Designing a nanobody against the FMN reductase NtaB

The target is NtaB, an NADH-dependent FMN reductase from Alphaproteobacteria; the sequence may represent just one domain.

Target sequence: MNAFDPTQDARAFRDALGAYATGVTVVTVPSADGPIGITANSFASVSLDPPLVLWSPAKSSKRFNYFTGAKHFAIHVLDAHQKQLCDGFTKNKSAFDGFDVSMNENNVPLIEGCLARFECSLHAEHDAGDHTIIIGQVTRAQSRDGLPLLFQSGKFVSLKG

Starting nanobody: QVQLVESGGGLVQAGGSLRLSCGASGTTSRSVWTGWYRQASGKQRELVASITLNGVAYYADSVKGRFTISRDNAKNTVYLQMNSLKPEDTAVYYCKAIFSLSGKLRSYWGQGTQVTVSS

Folding the sequences together gives this model.
């Protein structure tokens, strides 16, 4: 592998980024258009005290404006068996029908049965090139045992059970 | 079976008022979100107003200050009060409501009601 300038070879840069395996999340918000969700794999922890997490929507997404400036949102870490949720929200911002969903006190859609769920208040937003970094303070969290839905090198993969 | 029934449409002169109702039957649950959409002939359906279970309302810029959305939870009904009507408000108006039924979200559309504003 030869070193390269990422500004000169976007495909090679994307491939290198793909070597880092991630979980898969669905981020949800309330909106004028009703409950909105988006599939994302940019989730990361930030801090334990205060409890902070982040994710980064693309500015080019048609859904971008639902998430930037949202005072409350939830991040759902998907279980290995929840690829249907991943595919649903990849295709459709309103793909809630038929799933177990409740609303919290801030009208944030909460998808049930996920591996982990973080209910957030907006802590900060930072411009980051073609994305915005959204930092949430976690006000309520839950998790369970299970295997995660994983994404690496452009493919969904599984931990060997 | 959840059904949404719109009512209150009709013909009105410019500057007049109408109140649309979206009544839900077949459930005792209240909607978690209800929106009023309109579709003028040859145009895409557009959201004009929405309201959440706890009363947070949103309005399209074209109707802000003239339309008011409200809910009566005892009657399981959402209203759209349309004041200062203009000919460009002429459209079929549809309600859409989202319910949490047995822990699952379900979306429903009404059949639509015609609003015609004459000059």
């Amino acid at each position: 592998m030869n070193a390269f300038d990422p500004t000169q070879d976007a495909r090679a840069f994307r491939d290198a980024l793909g070597a880092y395996a991630t979980g898969v999340t669905v981020v949800t918000v309330p909106s004028a258009d009703g409950p909105i969700g988006i599939t994302a794999n940019s989730f990361a922890s930030v801090s334990l005290d205060p409890p902070l997490v982040l994710w980064s929507p693309a500015k080019s997404s048609k859904r971008f404006n639902y998430f930037t400036g949202a005072k409350h949102f939830a991040i759902h870490v998907l279980d290995a068996h929840q690829k249907q949720l991943c595919d649903g929200f990849t295709k459709n911002k309103s793909a809630f029908d038929g799933f177990d969903v409740s609303m919290n006190e801030n009208n944030v859609p909460l998808i049930e049965g996920c591996l982990a769920r973080f209910e957030c208040s907006l802590h900060a937003e930072h411009d980051a090139g073609d994305h915005t970094i959204i930092i949430g303070q976690v006000t309520r969290a839950q998790s369970r045992d299970g295997l995660p839905l994983l994404f690496q090198s452009g493919k969904f993969v599984s931990l060997k059970g | 079976q959840v059904q949404l029934v719109e009512s209150g449409g009709g013909l009105v002169q410019a500057g007049g008022s109408l109140r649309l109702s979206c009544g839900a039957s077949g459930t005792t649950s209240r909607s978690v979100w209800t929106g009023w959409y309109r579709q003028a002939s040859g145009k895409q359906r557009e959201l004009v107003a929405s309201i959440t279970l706890n009363g947070v309302a949103y309005y399209a810029d074209s109707v802000k200050g003239r339309f008011t959305i409200s809910r009566d939870n005892a009657k399981n009904t959402v209203y759209l009060q349309m004041n200062s009507l203009k000919p460009e408000d002429t459209a079929v108006y549809y309600c859409k409501a989202i319910f949490s039924l047995s822990g699952k979200l379900r979306s429903y559309w009404g059949q639509g009601t015609q609003v015609t504003v004459s000059s």

The site joins two stretches of the target's loops and strands, Ser31 to Pro35 and Phe96 to Pro109. Residues are numbered sequentially along each chain, without antibody numbering. Every complex here is a model, and every binding outcome is a prediction drawn from those models rather than a measurement. Each round swaps binder residues in the parent, the best design so far.

1. What do Ser50Asn, Tyr58Leu and Ile98Leu do together? In CDR2, Ser50 hydrogen-bonds to the backbone of target Ala32 and Tyr58 rests against that alanine; in CDR3, Ile98 lies against target Pro35. Result: The swaps are predicted to diminish binding sharply, so the parent stays. The variant cannot be placed reliably on the target. These contacts may need a close fit, but no single swap can be blamed.

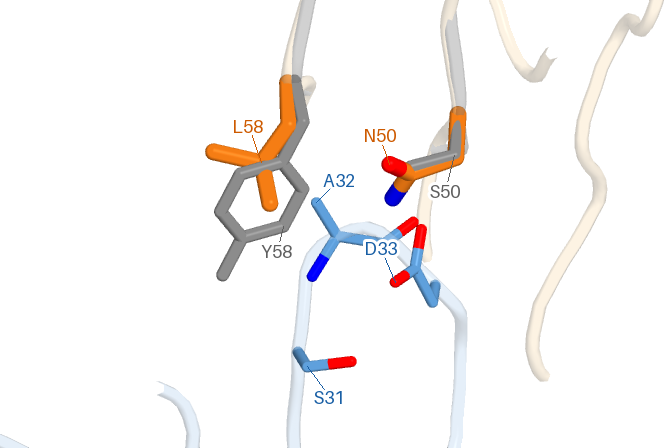
Tyr58Leu and Ser50Asn, overlaid on the parent's pose by target Ser31, Ala32 and Asp33, with old side chains gray, new ones orange and target residues blue. Dashes in these pictures mark polar contacts in a single prediction; the text follows the consensus of the predictions, so the two can differ.

2. How does the design respond to Val32Trp, Arg106Lys and Ser107Thr? Val32 in CDR1 contacts target Met103. In CDR3, Arg106 grazes target Asp97 and Gly98, while Ser107 hydrogen-bonds to Asp97 through backbone and side chain. Result: This variant is expected to be a stronger binder and becomes the parent. Trp32 spreads across target Val101, Ser102 and Met103, Thr107 keeps the bonds to Asp97, and Lys106 stays peripheral. The broad indole covering more of the strand is a plausible cause, though it is not tested alone.

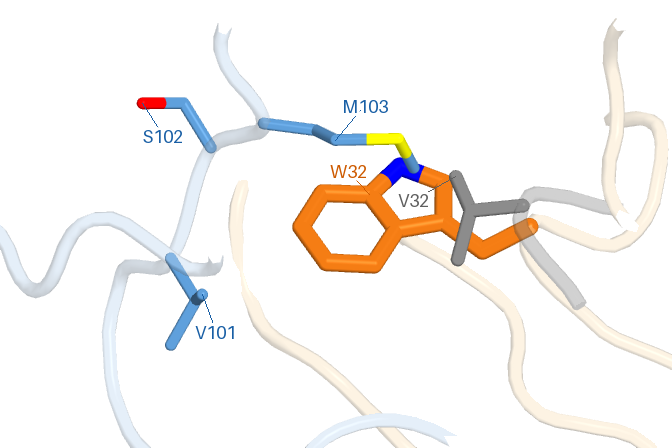
Val32Trp beside target Val101, Ser102 and Met103.

3. What follows from Ile98Glu, Ser100Thr and Ser102Asn in CDR3? Ile98 meets target Pro35, Ser100 brushes target Val101, and binder Ser102 has no lasting contact. Result: A much weaker binder is expected, and the swaps are dropped. No dependable binding mode emerges. A charge against the nonpolar proline ring could be costly, as could a change in loop shape.

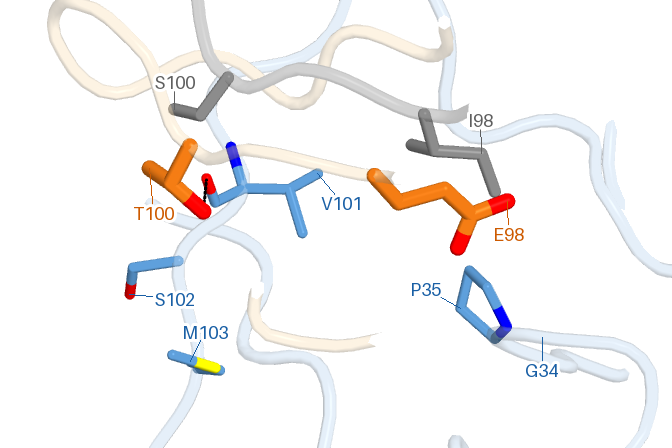
Ser100Thr and Ile98Glu near target Gly34, Pro35 and Val101 to Met103.

4. What is the effect of Lys104Asn and Lys106Asn? Binder Lys104 lies along target Gly98 and Phe99 and forms a salt bridge with Asp100; Lys106 just reaches Asp97. Result: The pair is predicted to diminish binding and is set aside. The asparagines keep similar packing, and Trp32 adds target Pro35. Removing positive charge beside the target's aspartates may explain the loss.

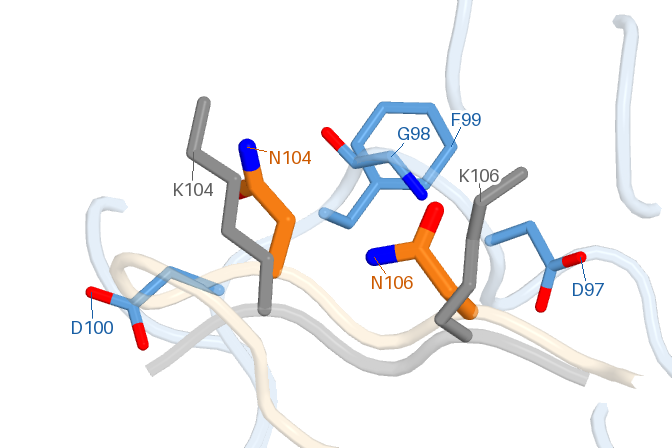
Lys104Asn and Lys106Asn alongside target Asp97 to Asp100.

5. How do Ser50Glu and Asn54Gln fare in CDR2? Ser50 bonds to the backbone of target Ala32, and Asn54 only skims target Asn107. Result: The parent stays, as the swaps are predicted to diminish binding greatly. The model gives no trustworthy arrangement. Glutamate is longer than serine and repels acids such as target Asp33, so it may fit poorly, but Gln54 could contribute too.

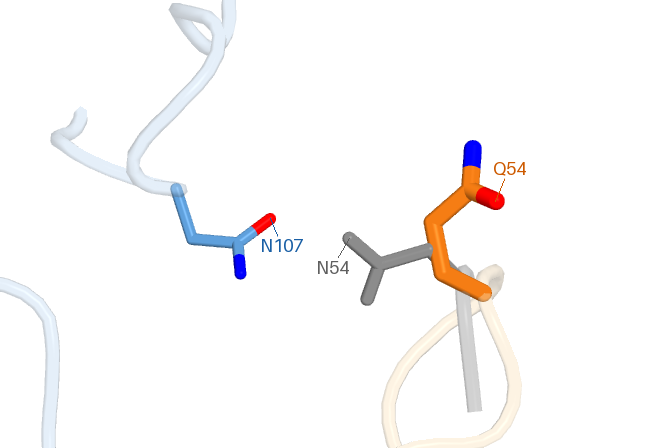
Asn54Gln, overlaid on the parent's pose near target Asn107.

6. What happens with Trp33Ser and Leu105Asn? Trp33 in CDR1 covers target Ala32 to Gly34 and hydrogen-bonds to the Ala32 backbone. Leu105 in CDR3 nestles against target Phe96 and Val101, its backbone bonded to those of Gly98 and Phe99. Result: The variant is expected to be a far weaker binder and is discarded. Its position on the target is uncertain. Both swaps trade nonpolar bulk for a smaller polar group, probably stripping packing from both parts of the site.

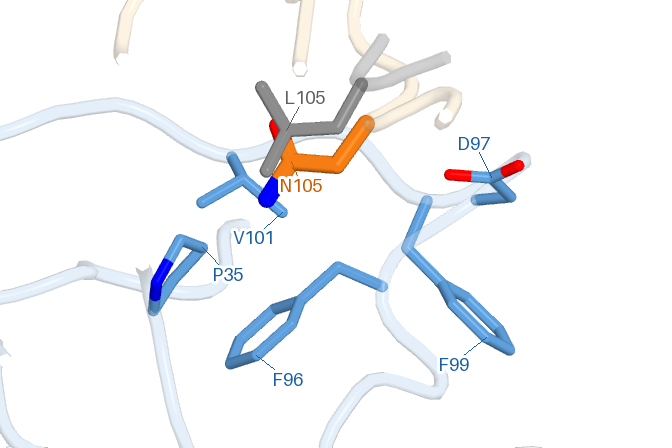
Leu105Asn, overlaid on the parent's pose among target Pro35, Phe96, Asp97, Phe99 and Val101.

7. What comes of Asn54Leu, Gly103Pro and Thr107Ser? Asn54 grazes target Asn107, Gly103 sits lightly against target Phe99 to Val101, and Thr107 bonds to target Asp97. Result: Together they are predicted to diminish binding steeply, and none is kept. No convincing complex appears. Proline restricts the backbone where glycine is flexible and might distort CDR3, although the three effects cannot be separated.

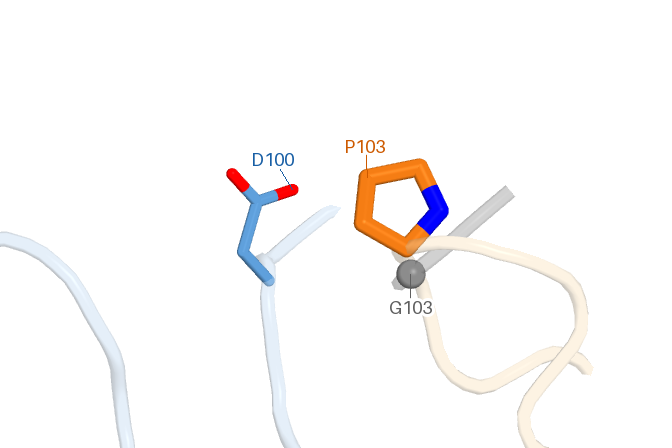
Gly103Pro next to target Asp100.

8. What do Lys106His and Thr107Pro change? Lys106 lightly contacts target Asp97, which Thr107 holds through backbone and side chain. Result: A far weaker binder is expected, leaving the parent in place. The binding geometry is unresolved. Proline has neither a backbone NH nor a hydroxyl to offer Asp97, a likely handicap, and histidine gives up most of lysine's charge.

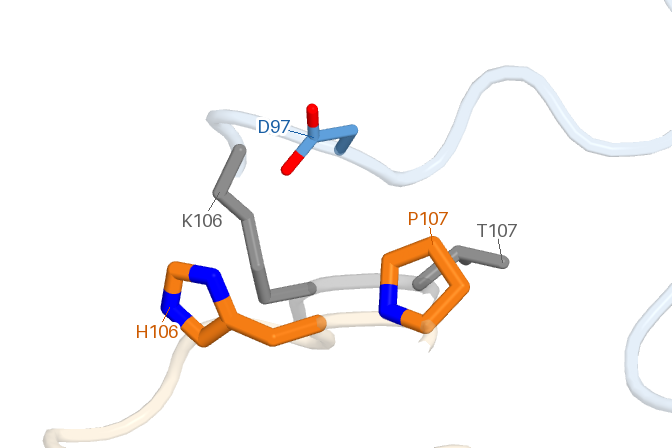
Thr107Pro and Lys106His beside target Asp97.

9. How does the pairing of Ser50Thr and Leu105Gln perform? Ser50 bonds to the target's Ala32 backbone, while Leu105 sits against target Phe96 and Val101. Result: These swaps are predicted to diminish binding severely and are left behind. The variant finds no reliable placement. As in round 6, an amide may be ill suited to the nonpolar patch facing binder position 105, though threonine's extra methyl could also crowd position 50.

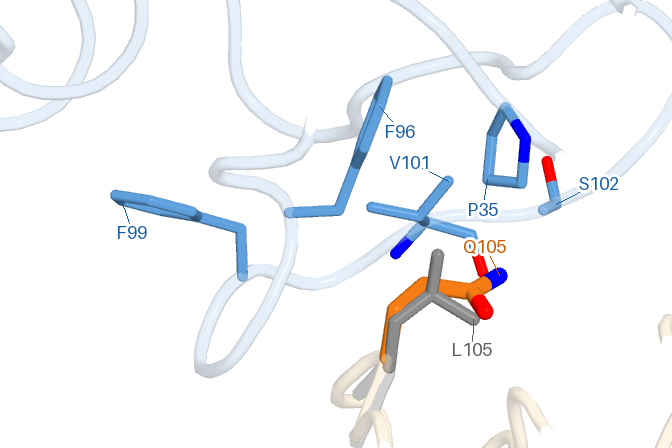
Leu105Gln, overlaid on the parent's pose by target Pro35, Phe96, Phe99, Val101 and Ser102.

10. Where do Asn54Glu and Ser100Asp lead? The old residues make only glancing contacts, with target Asn107 and Val101 respectively. Result: The parent is retained, since this variant is expected to be a much weaker binder. No credible complex is obtained. Added negative charge may be repelled by a site containing Asp97, Asp100 and Glu105.

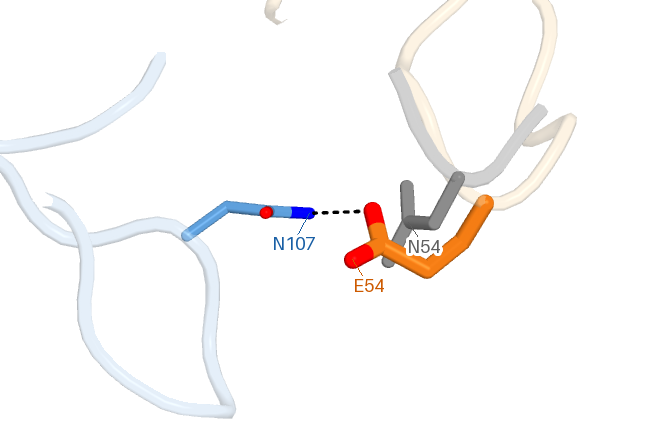
Asn54Glu near target Asn107.

11. What about Trp33Tyr with Thr107Arg? Trp33 lies over target Ala32 to Gly34 and bonds to the Ala32 backbone; Thr107 hydrogen-bonds to target Asp97. Result: This combination is predicted to diminish binding and is not adopted. Tyr33 preserves the tryptophan's contacts, Arg107 forms a salt bridge with Asp97, and binder Leu53 and Lys96 gain contacts. However, the earlier hydrogen bonds to Asp97 disappear, as do Leu105's backbone bonds to target Gly98 and Phe99. The salt bridge may come at the price of shifting CDR3.

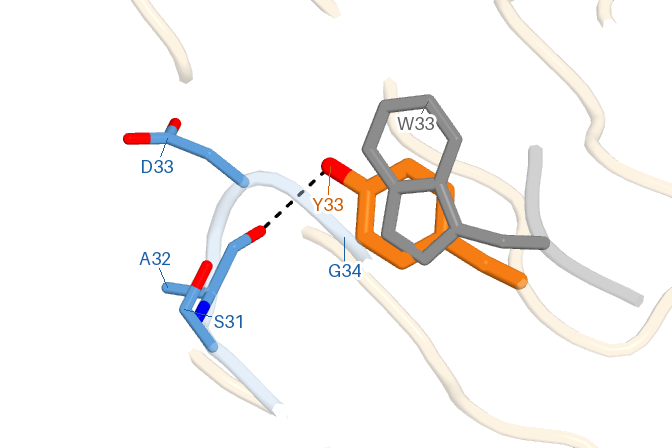
Trp33Tyr against target Ser31 to Gly34.

12. What difference do Val56Ala and Thr107Ser make? Val56 in CDR2 brushes target Asn107, and Thr107 bonds to target Asp97. Result: The variant is expected to be a far weaker binder, so both swaps are dropped. Both positions keep their contacts, and Trp32 even gains target Pro109, so the contacts do not explain the decline. Each swap removes a beta-branched side chain, which might loosen the loops.

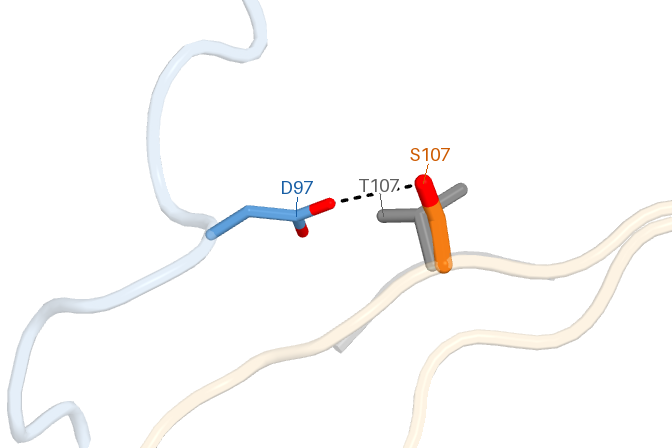
Thr107Ser beside target Asp97.

13. How do Val56Thr and Leu105Tyr play out? Val56 is just within reach of target Asn107; Leu105 contacts target Phe96 and Val101 and pairs with the Gly98 and Phe99 backbone. Result: They are predicted to boost binding, making this the new parent. Tyr105 keeps those contacts and adds target Pro35 and Asp97, while Trp33 and Lys104 lose some packing. Thr56 still touches lightly, retaining valine's branching while adding a hydroxyl. Either the larger ring or that hydroxyl could account for the gain.

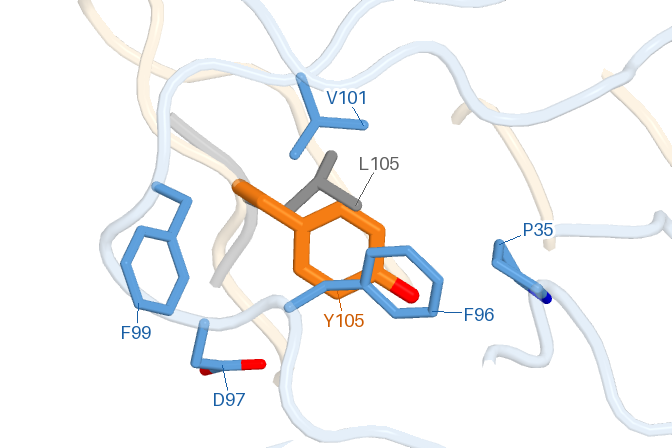
Leu105Tyr among target Pro35, Phe96, Asp97, Phe99 and Val101.

14. What happens on combining Asn54Leu and Tyr105Leu? Asn54 skims target Asn107, while Tyr105 spans target Pro35, Phe96, Asp97 and Val101. Result: A stronger binder is expected, and it takes over as parent. Leu54 settles against target Met103, Glu105 and Asn107, and Leu105 returns to its earlier contacts. Binder Thr52 gains Met103 and Trp32 gains Pro35 and Pro109, although Trp33's bond to Ala32 and Lys104's salt bridge to Asp100 are lost. Fuller nonpolar coverage around Met103 probably helps. This also suggests that Asn54Leu was not the main problem in round 7.

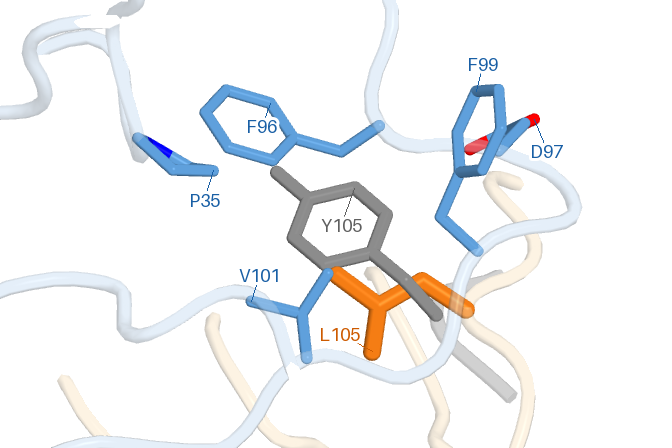
Tyr105Leu among target Pro35, Phe96, Asp97, Phe99 and Val101.

15. What do Ser50Ala and Leu53Phe do in CDR2? Ser50 bonds to the backbone of target Ala32, and Leu53 leans on target Met103. Result: The swaps are predicted to diminish binding substantially, so the parent stands. Ala50 cannot make the side-chain hydrogen bond. Phe53 still meets Met103 and Tyr58 gains target Ser31, but binder Thr52 loses Met103 and framework Leu47 loses target Asp33. The missing hydroxyl, the bulkier ring or both may disturb the fit.

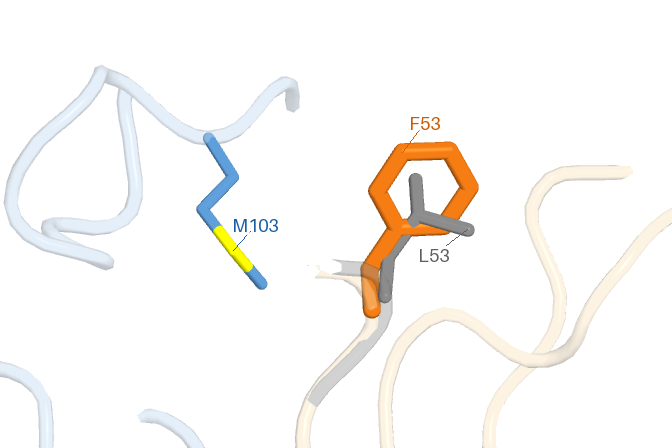
Leu53Phe against target Met103.

The best design overall comes from round 14 and carries Val32Trp, Asn54Leu, Val56Thr, Arg106Lys and Ser107Thr. Its interface is modeled with confidence, and it is expected to be a far stronger binder than the starting nanobody.

Final nanobody: QVQLVESGGGLVQAGGSLRLSCGASGTTSRSWWTGWYRQASGKQRELVASITLLGTAYYADSVKGRFTISRDNAKNTVYLQMNSLKPEDTAVYYCKAIFSLSGKLKTYWGQGTQVTVSS

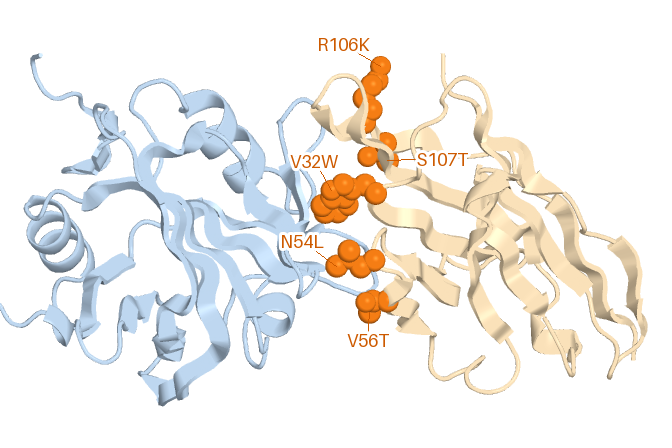
The final complex, with the target pale blue, the binder pale orange and side chains that differ from the start as orange spheres.

What does this target want from a binder? With the caution that swaps were always tested in groups, the predictions favor nonpolar coverage around target Met103, supplied by binder Trp32, Leu53 and Leu54, with Thr52 and Thr56 hydrogen-bonding to target Asn107. At the target's Ala32 to Pro35 stretch, they favor the small hydroxyl of Ser50, surrounded by packing from Trp33, Leu47, Tyr58 and Ile98. In CDR3, they favor leucine or tyrosine at 105 against target Phe96 and Val101, intact backbone pairing with Gly98 and Phe99, threonine at 107 for target Asp97, and lysines at 104 and 106.

The predictions disfavor variants that add acids near this acidic site, put prolines in CDR3, place amides at binder position 105, shrink positions 33 or 56, or replace Ser50. An extra contact or salt bridge is not enough if the surrounding fit suffers.